Q: What is the target, and where is the site?

A: It is the bacterial protein ApaG. The site is mostly strands, with an adjoining loop and an arginine on a helix.

Q: The target sequence is: MSQAVARNISVKVDTSYVPGRSAPHKNVYFFSYHVTIRNNGKEPVQLLTRHWTITDATGRTEEVRGAGVVGEQPMLRPGEHFEYTSFCPLSTQVGRMHGCYEMVTETGGRFDVLVAPFTLSLPHAMN

The starting minibinder is: MSNKEVMEKLQELADEASENSNKIFMMLNNQEFEEEKEKKLYEIALQFYYLGRRASKHANKLRDGEYVPGPEKILKKYQKELEEIKEKFKAQ

Computed backbone of the complex, before any changes:
């Protein structure tokens, strides 16, 4: 494991299915996810990039990489958090996401914060 | 243009498309619109979203050293598509 800053950044993800934006007859299942990133460490860090792996129920996987999140590269001082909402349409009723955020310390050290897999599903779909 | 330059521009395009799609989805989530306008905004947001996904996929291939035939042509095609979607959005 890298040094303590990498282990002391927490990421919480809350997901929702959005029926009003979905079209099941066209295999469009629209999900939102709300991310909370908190710096529980002792050094300021800045989010530079995101990398998502998105897998649907058929096992089809796509990777999305990009600068920042929602057009921002937030600086997180010790004790601070950043929240954002984003969206993921899937072609199946169930899928999952996992990934990482690349961060940098004020001294220039770069590290990844892993985001454990989370499920995108309709309230009644169980696999 | 070099493959690195094409990759970087595809990634910039993907980022812009993704940001626009997210903005519109947030608008739809936080506001109410007349039904026809709501349908148009949703369609536009999806067009931005999937353009962003396609651009990101090609950028990833170039980044990983995979062969992409005609990378400049792909970039120009997606740049034109982005401008067309942006014009549709402005008309709303």

How do they meet?

A: Two binder helices lie against the target, covering its Phe30, Phe87 and Pro89 and making polar contacts with its Arg21, Glu62 and Arg65. All structures and binding changes here are predictions, not measurements.

Q: What does Asn22His+Ser56Asn do?

A: Asn22, on the first helix, hydrogen-bonds to target Thr85 and Ser86 and rests on Phe87; Ser56, on the second, only grazes the target. The pair is predicted to boost binding and becomes the running best. His22 keeps the Thr85 backbone bond and adds packing on target Val70, while Asn56 reaches target Val64 and bonds to Arg65's backbone. Either larger side chain could be responsible.

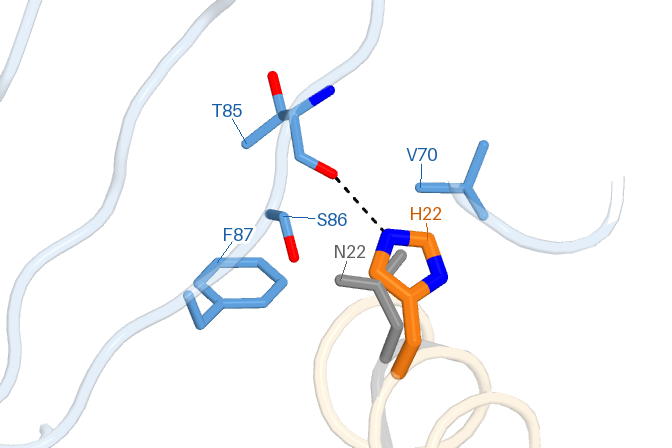
Asn22His beside target Val70, Thr85, Ser86 and Phe87, with the old side chain gray, the new orange and the target blue. In every panel, a dashed line is a polar contact in that particular model; some don't hold up in repeat predictions, and the text doesn't count them.

Q: And Tyr42Asn+Arg63Gln?

A: On the second helix, Tyr42 touches target Arg21 and Phe30, and Arg63 sits near the like-charged target Arg65. Predicted binding is essentially unchanged, so the running best stays. Asn42 gives up the ring's contacts, while Gln63 hydrogen-bonds to Arg65; loss and gain may cancel.

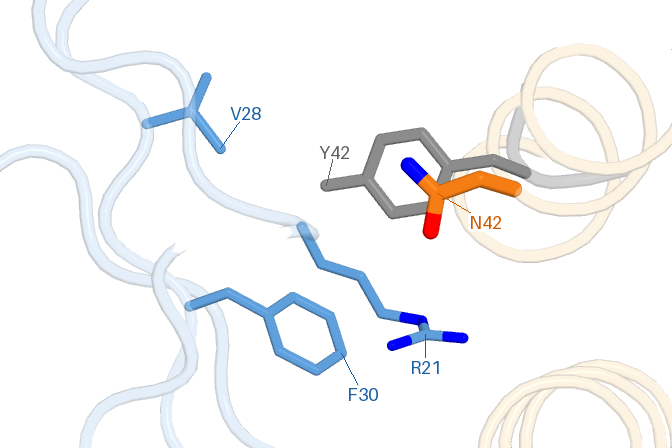
Tyr42Asn with target Arg21, Val28 and Phe30.

Q: What about Phe25Leu+Asn30His?

A: Phe25, on the first helix, nestles against target Phe30 and Phe87; binder Asn30 has no lasting contact. This is predicted to diminish binding sharply. Leu25 still touches both rings but may fill the space less well, and His22 loses its packing on target Ser86.

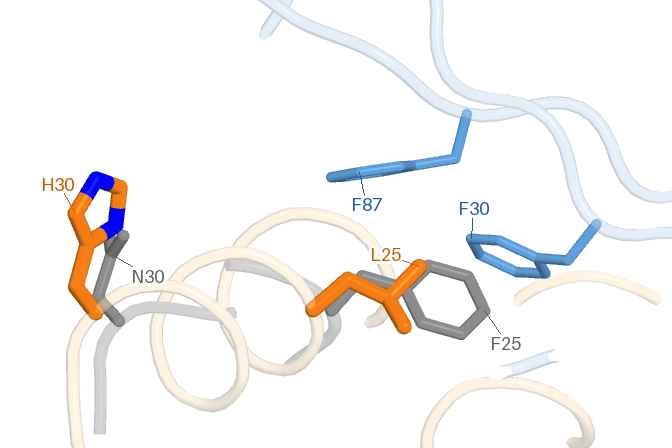
Phe25Leu+Asn30His with target Phe30 and Phe87.

Q: How does Asn3Asp+Phe25Tyr fare?

A: Asn3 is off the interface, and Phe25 meets those same target rings. The design is predicted to diminish binding greatly. Tyr25 keeps both contacts, but His22 slips off target Ser86 and Phe87. The added hydroxyl may suit this nonpolar patch poorly.

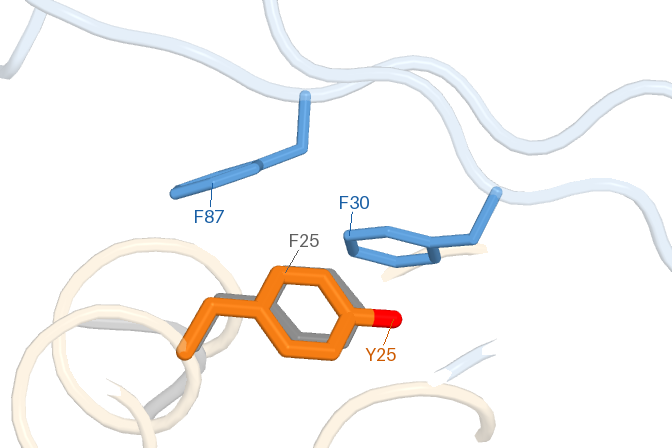
Phe25Tyr with target Phe30 and Phe87.

Q: And Glu19Asp+Phe25Leu+Tyr49Phe?

A: Glu19 lies on the target's loop at Gly71, Phe25 on its two rings, and Tyr49 on its Pro89. Together they are predicted to diminish binding heavily. Asp19 bonds to Gly71's backbone and Phe49 retains Pro89, but Leu25 loses target Phe30 and His22's packing loosens, again suggesting an underfilled patch.

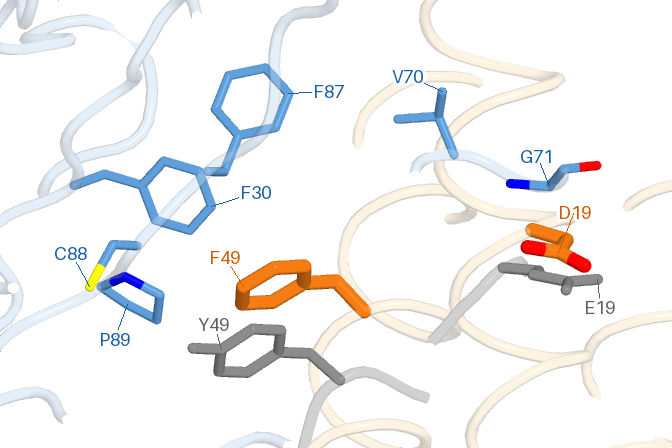
Tyr49Phe+Glu19Asp with target Val70, Gly71, Phe87 and Pro89.

Q: What happens with Leu28Phe+Glu38Lys?

A: Both old residues hold target Arg21: Leu28 by packing and a backbone hydrogen bond, Glu38 by a salt bridge. The swap is predicted to diminish binding steeply. Phe28 keeps only the packing, and Lys38 makes no stable contact, probably because a positive charge makes a poor partner for arginine.

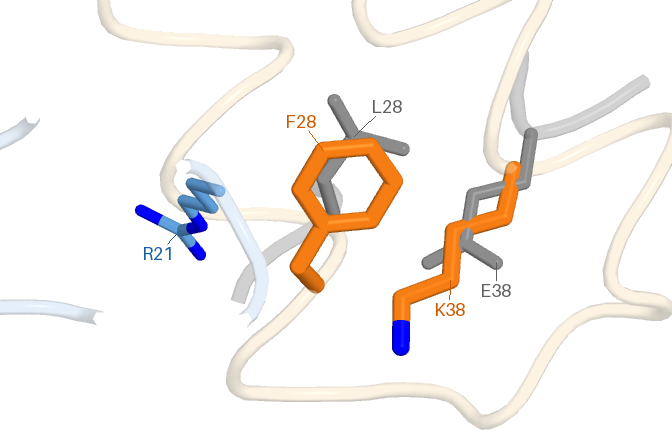
Leu28Phe+Glu38Lys with target Arg21.

Q: What of Gln11His+Glu19Leu+Tyr50Asp?

A: Gln11 bonds to the backbone of target Arg65, Glu19 touches target Gly71, and Tyr50 brushes target Pro89. These are predicted to diminish binding by a wide margin. Leu19 gains target Val70, but His11 loses the bond, Asp50 is out of contact, and His22 leaves target Thr85, Ser86 and Phe87. Those losses seem to outweigh the added packing.

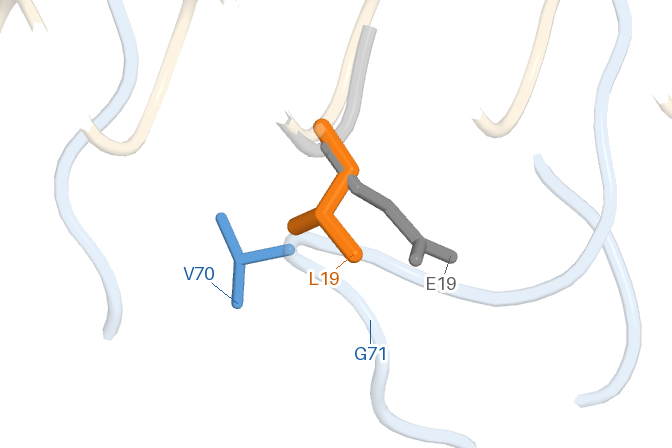
Glu19Leu with target Val70 and Gly71.

Q: And Leu28Val+Tyr50Met?

A: Leu28 holds target Arg21, and Tyr50 skims target Pro89. The pair is predicted to diminish binding severely. Binder Val28 keeps its Arg21 contacts, Met50 makes none that last, and His22 leaves target Phe87. Such small shifts do not explain the drop.

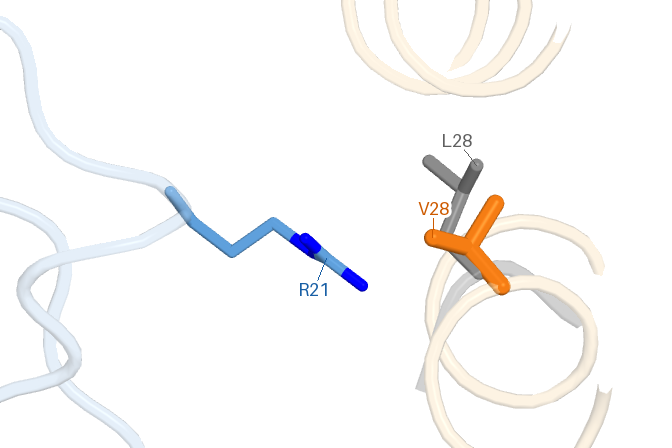
Leu28Val with target Arg21.

Q: How about Asp15His+Leu28Ile+Glu38Leu?

A: Asp15 lies lightly along target Arg65 to Ala67, while Leu28 and Glu38 engage target Arg21. This is predicted to diminish binding greatly, and no reliable complex emerges. Leucine cannot form Glu38's salt bridge, which may contribute.

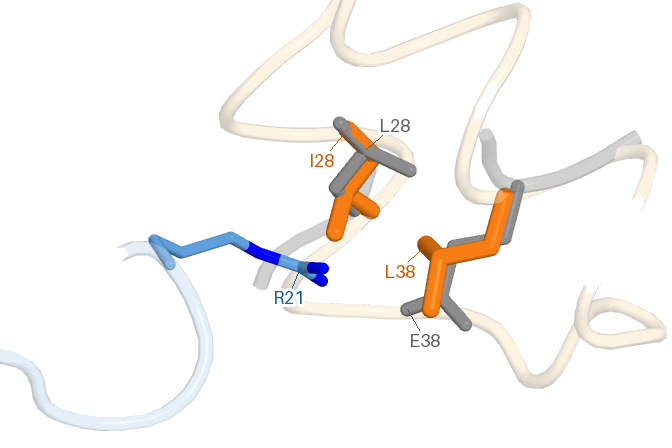
Leu28Ile+Glu38Leu, overlaid on the earlier pose, with target Arg21.

Q: What does Tyr67Lys+Gly70Asn do?

A: Both sit in a binder loop with no persistent target contact. Predicted binding holds level, and the running best stays. The new residues also remain off the interface, which probably explains the tolerance.

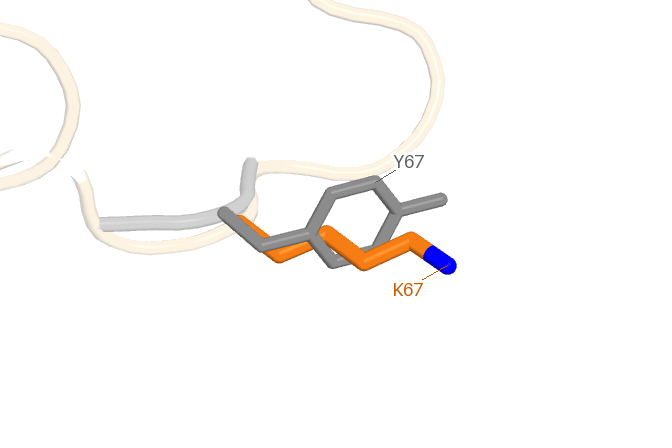
Tyr67Lys, with no target residue near enough to draw.

Q: And His22Asn+Asn56Gln?

A: His22 spans target Val70 and Thr85 to Phe87; Asn56 meets target Val64 and Arg65. The combination is predicted to diminish binding sharply. Gln56 preserves its position's contacts, whereas Asn22 retains only Ser86. That hints that the histidine matters, though neither substitution appears alone.

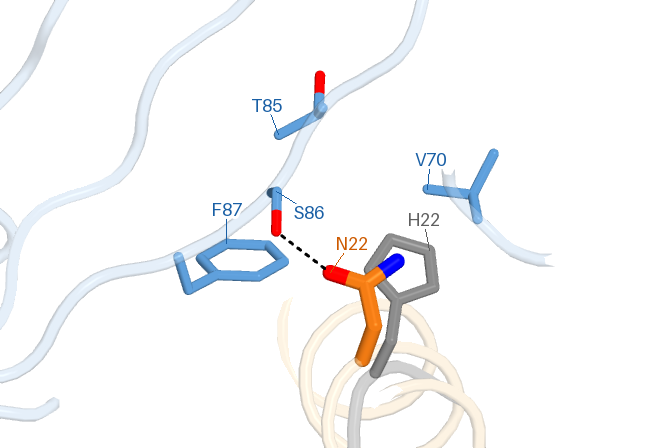
His22Asn with target Val70, Thr85, Ser86 and Phe87.

Q: What about Phe25Ala+Tyr50Ala+Asn56Ser?

A: Phe25 covers the target's two rings, Tyr50 grazes its Pro89, and Asn56 bonds to its Arg65 backbone. Trimming them is predicted to diminish binding heavily, leaving the binder's placement uncertain. Too little side chain probably remains to fill the interface.

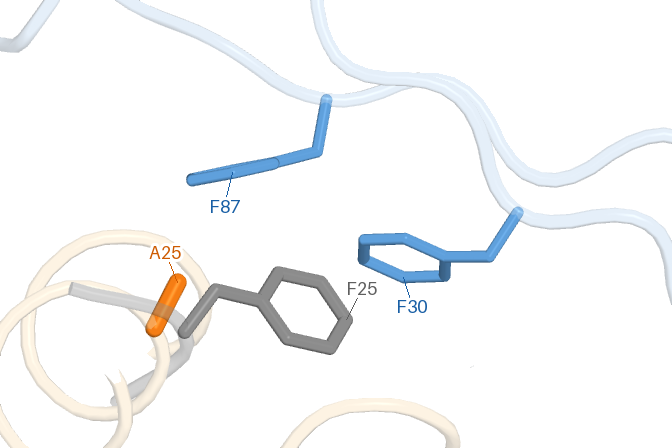
Phe25Ala, overlaid on the earlier pose, with target Phe30 and Phe87.

Q: And Glu38Lys+Arg53Lys+Asn60Phe?

A: Glu38 pairs with target Arg21, Arg53 pairs with target Glu62 while lying on Val64, and Asn60 bonds to target Glu63's backbone. The set is predicted to diminish binding steeply, with no dependable arrangement. Disturbing several polar anchors at once is a plausible cause.

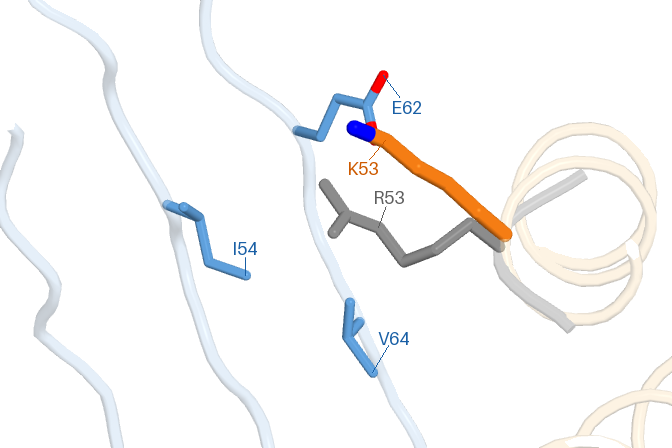
Arg53Lys, overlaid on the earlier pose, with target Ile54, Glu62 and Val64.

Q: How does Leu46Met+Arg53Trp+Arg63Tyr fare?

A: Leu46 just reaches target Pro89, Arg53 bridges to target Glu62, and Arg63 neighbours target Arg65. It is predicted to diminish binding severely, and the complex is unresolved. Tryptophan cannot replace the salt bridge and may crowd the strand.

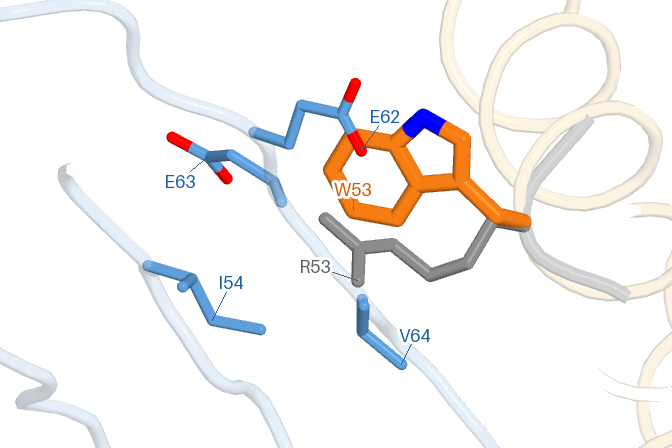
Arg53Trp, overlaid on the earlier pose, with target Ile54, Glu62, Glu63 and Val64.

Q: What about Phe25Leu+Tyr42Leu+Ala45Met?

A: Phe25 touches target Phe30 and Phe87, Tyr42 touches target Arg21 and Phe30, and Ala45 has no regular contact. The trio is predicted to boost binding and becomes the running best. Met45 now covers both rings, Leu25 shifts onto target Thr85 to Phe87, and Leu42 keeps tyrosine's packing. Binder Ser18 and Asn29 gain bonds to target Arg50 and Arg21, respectively, while His22 retains only target Val70. Methionine may fill the room that Leu25 left in earlier designs, though its effect is not isolated.

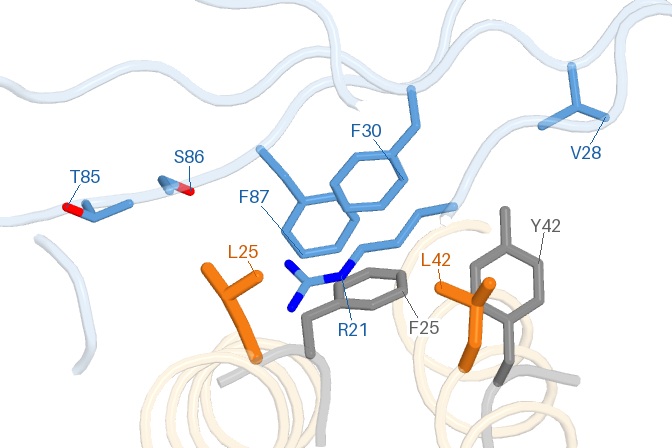
Phe25Leu+Tyr42Leu with target Arg21, Phe30, Thr85, Ser86 and Phe87.

Q: And Leu28Phe+Asn29Leu+Leu46Pro?

A: Leu28's backbone and Asn29 hydrogen-bond to target Arg21, and Leu46 now rests on target Pro89. This is predicted to diminish binding greatly, yielding no trustworthy complex. Leu29 lacks a polar side chain, and proline probably disrupts the second helix.

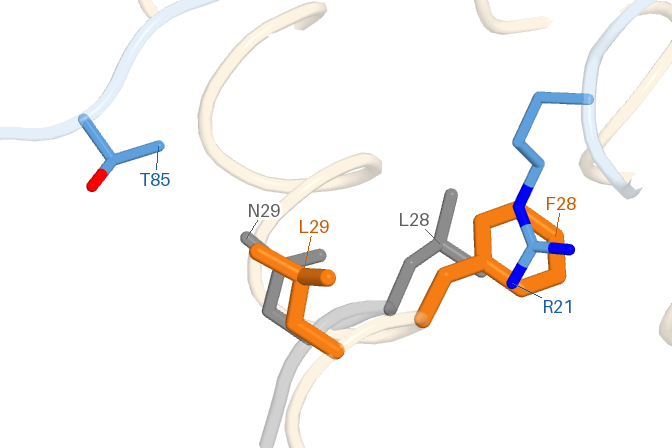
Asn29Leu+Leu28Phe with target Arg21 and Thr85.

Q: What does Leu46Pro+Asn60Tyr do?

A: Leu46 touches target Pro89, and Asn60 bonds to target Glu63's backbone. The pair is predicted to diminish binding sharply, again without a settled placement. Proline, which cannot donate a backbone hydrogen bond to the helix, is a shared suspect, though Tyr60 may contribute.

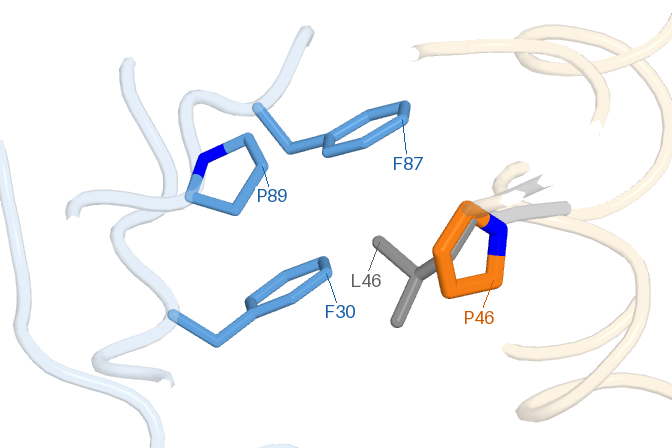
Leu46Pro, overlaid on the earlier pose, with target Phe30, Phe87 and Pro89.

Q: And Met45Leu+Leu46Trp?

A: Met45 covers target Phe30 and Phe87, and Leu46 meets target Pro89. The design is predicted to diminish binding, though less drastically than the previous one. Trp46 adds target Val28 and Phe30, but Leu45 loses Phe30 and binder Tyr50 leaves Pro89. The bulky ring may displace better-fitting neighbours.

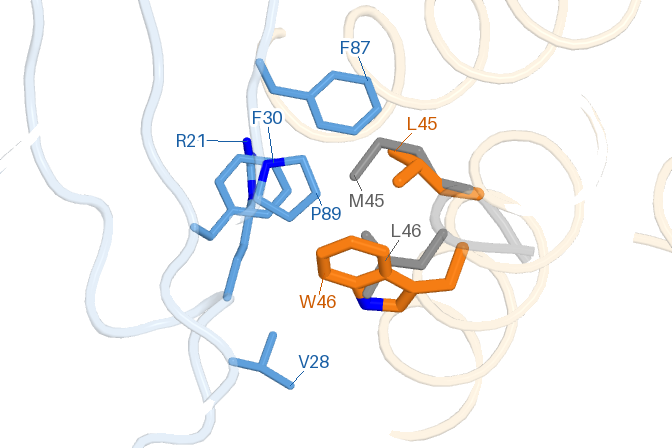
Leu46Trp+Met45Leu with target Val28, Phe30, Phe87 and Pro89.

Q: Which design is best overall?

A: The one carrying Asn22His+Ser56Asn and Phe25Leu+Tyr42Leu+Ala45Met. It is predicted to bind far better than the start, with a confidently modelled interface. Its sequence is: MSNKEVMEKLQELADEASENSHKILMMLNNQEFEEEKEKKLLEIMLQFYYLGRRANKHANKLRDGEYVPGPEKILKKYQKELEEIKEKFKAQ

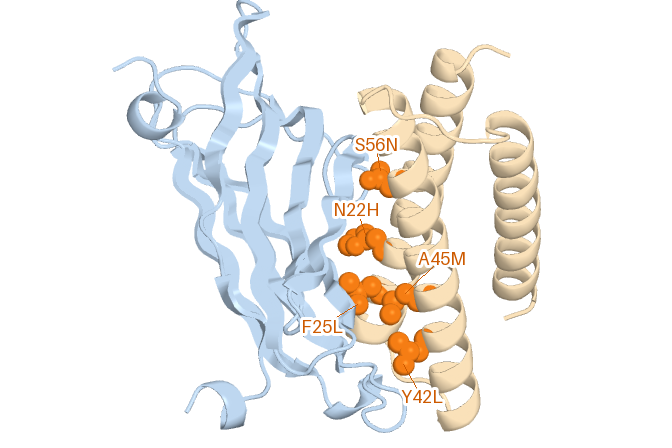
The final complex, target pale blue and binder pale orange, with side chains changed from the start as orange spheres.

Q: What does this target want from a binder?

A: The predictions favor a well-filled nonpolar patch over target Phe30, Phe87 and Pro89, supplied by binder Leu25, Leu42, Met45, Leu46, Tyr49 and Tyr50. Leucine at 25 is favored only alongside Leu42 and Met45, and histidine suits 22, beside target Val70.

Around that patch, they favor polar partners: binder Gln11, Asn56 and Asn60 for the target's strand backbone, Arg53 for its Glu62, and Asn29 for its Arg21. Designs that lose acidic Glu38, put proline at 46, or add bulky rings at 28, 46, 53 or 60 all fare worse, though always with other substitutions present.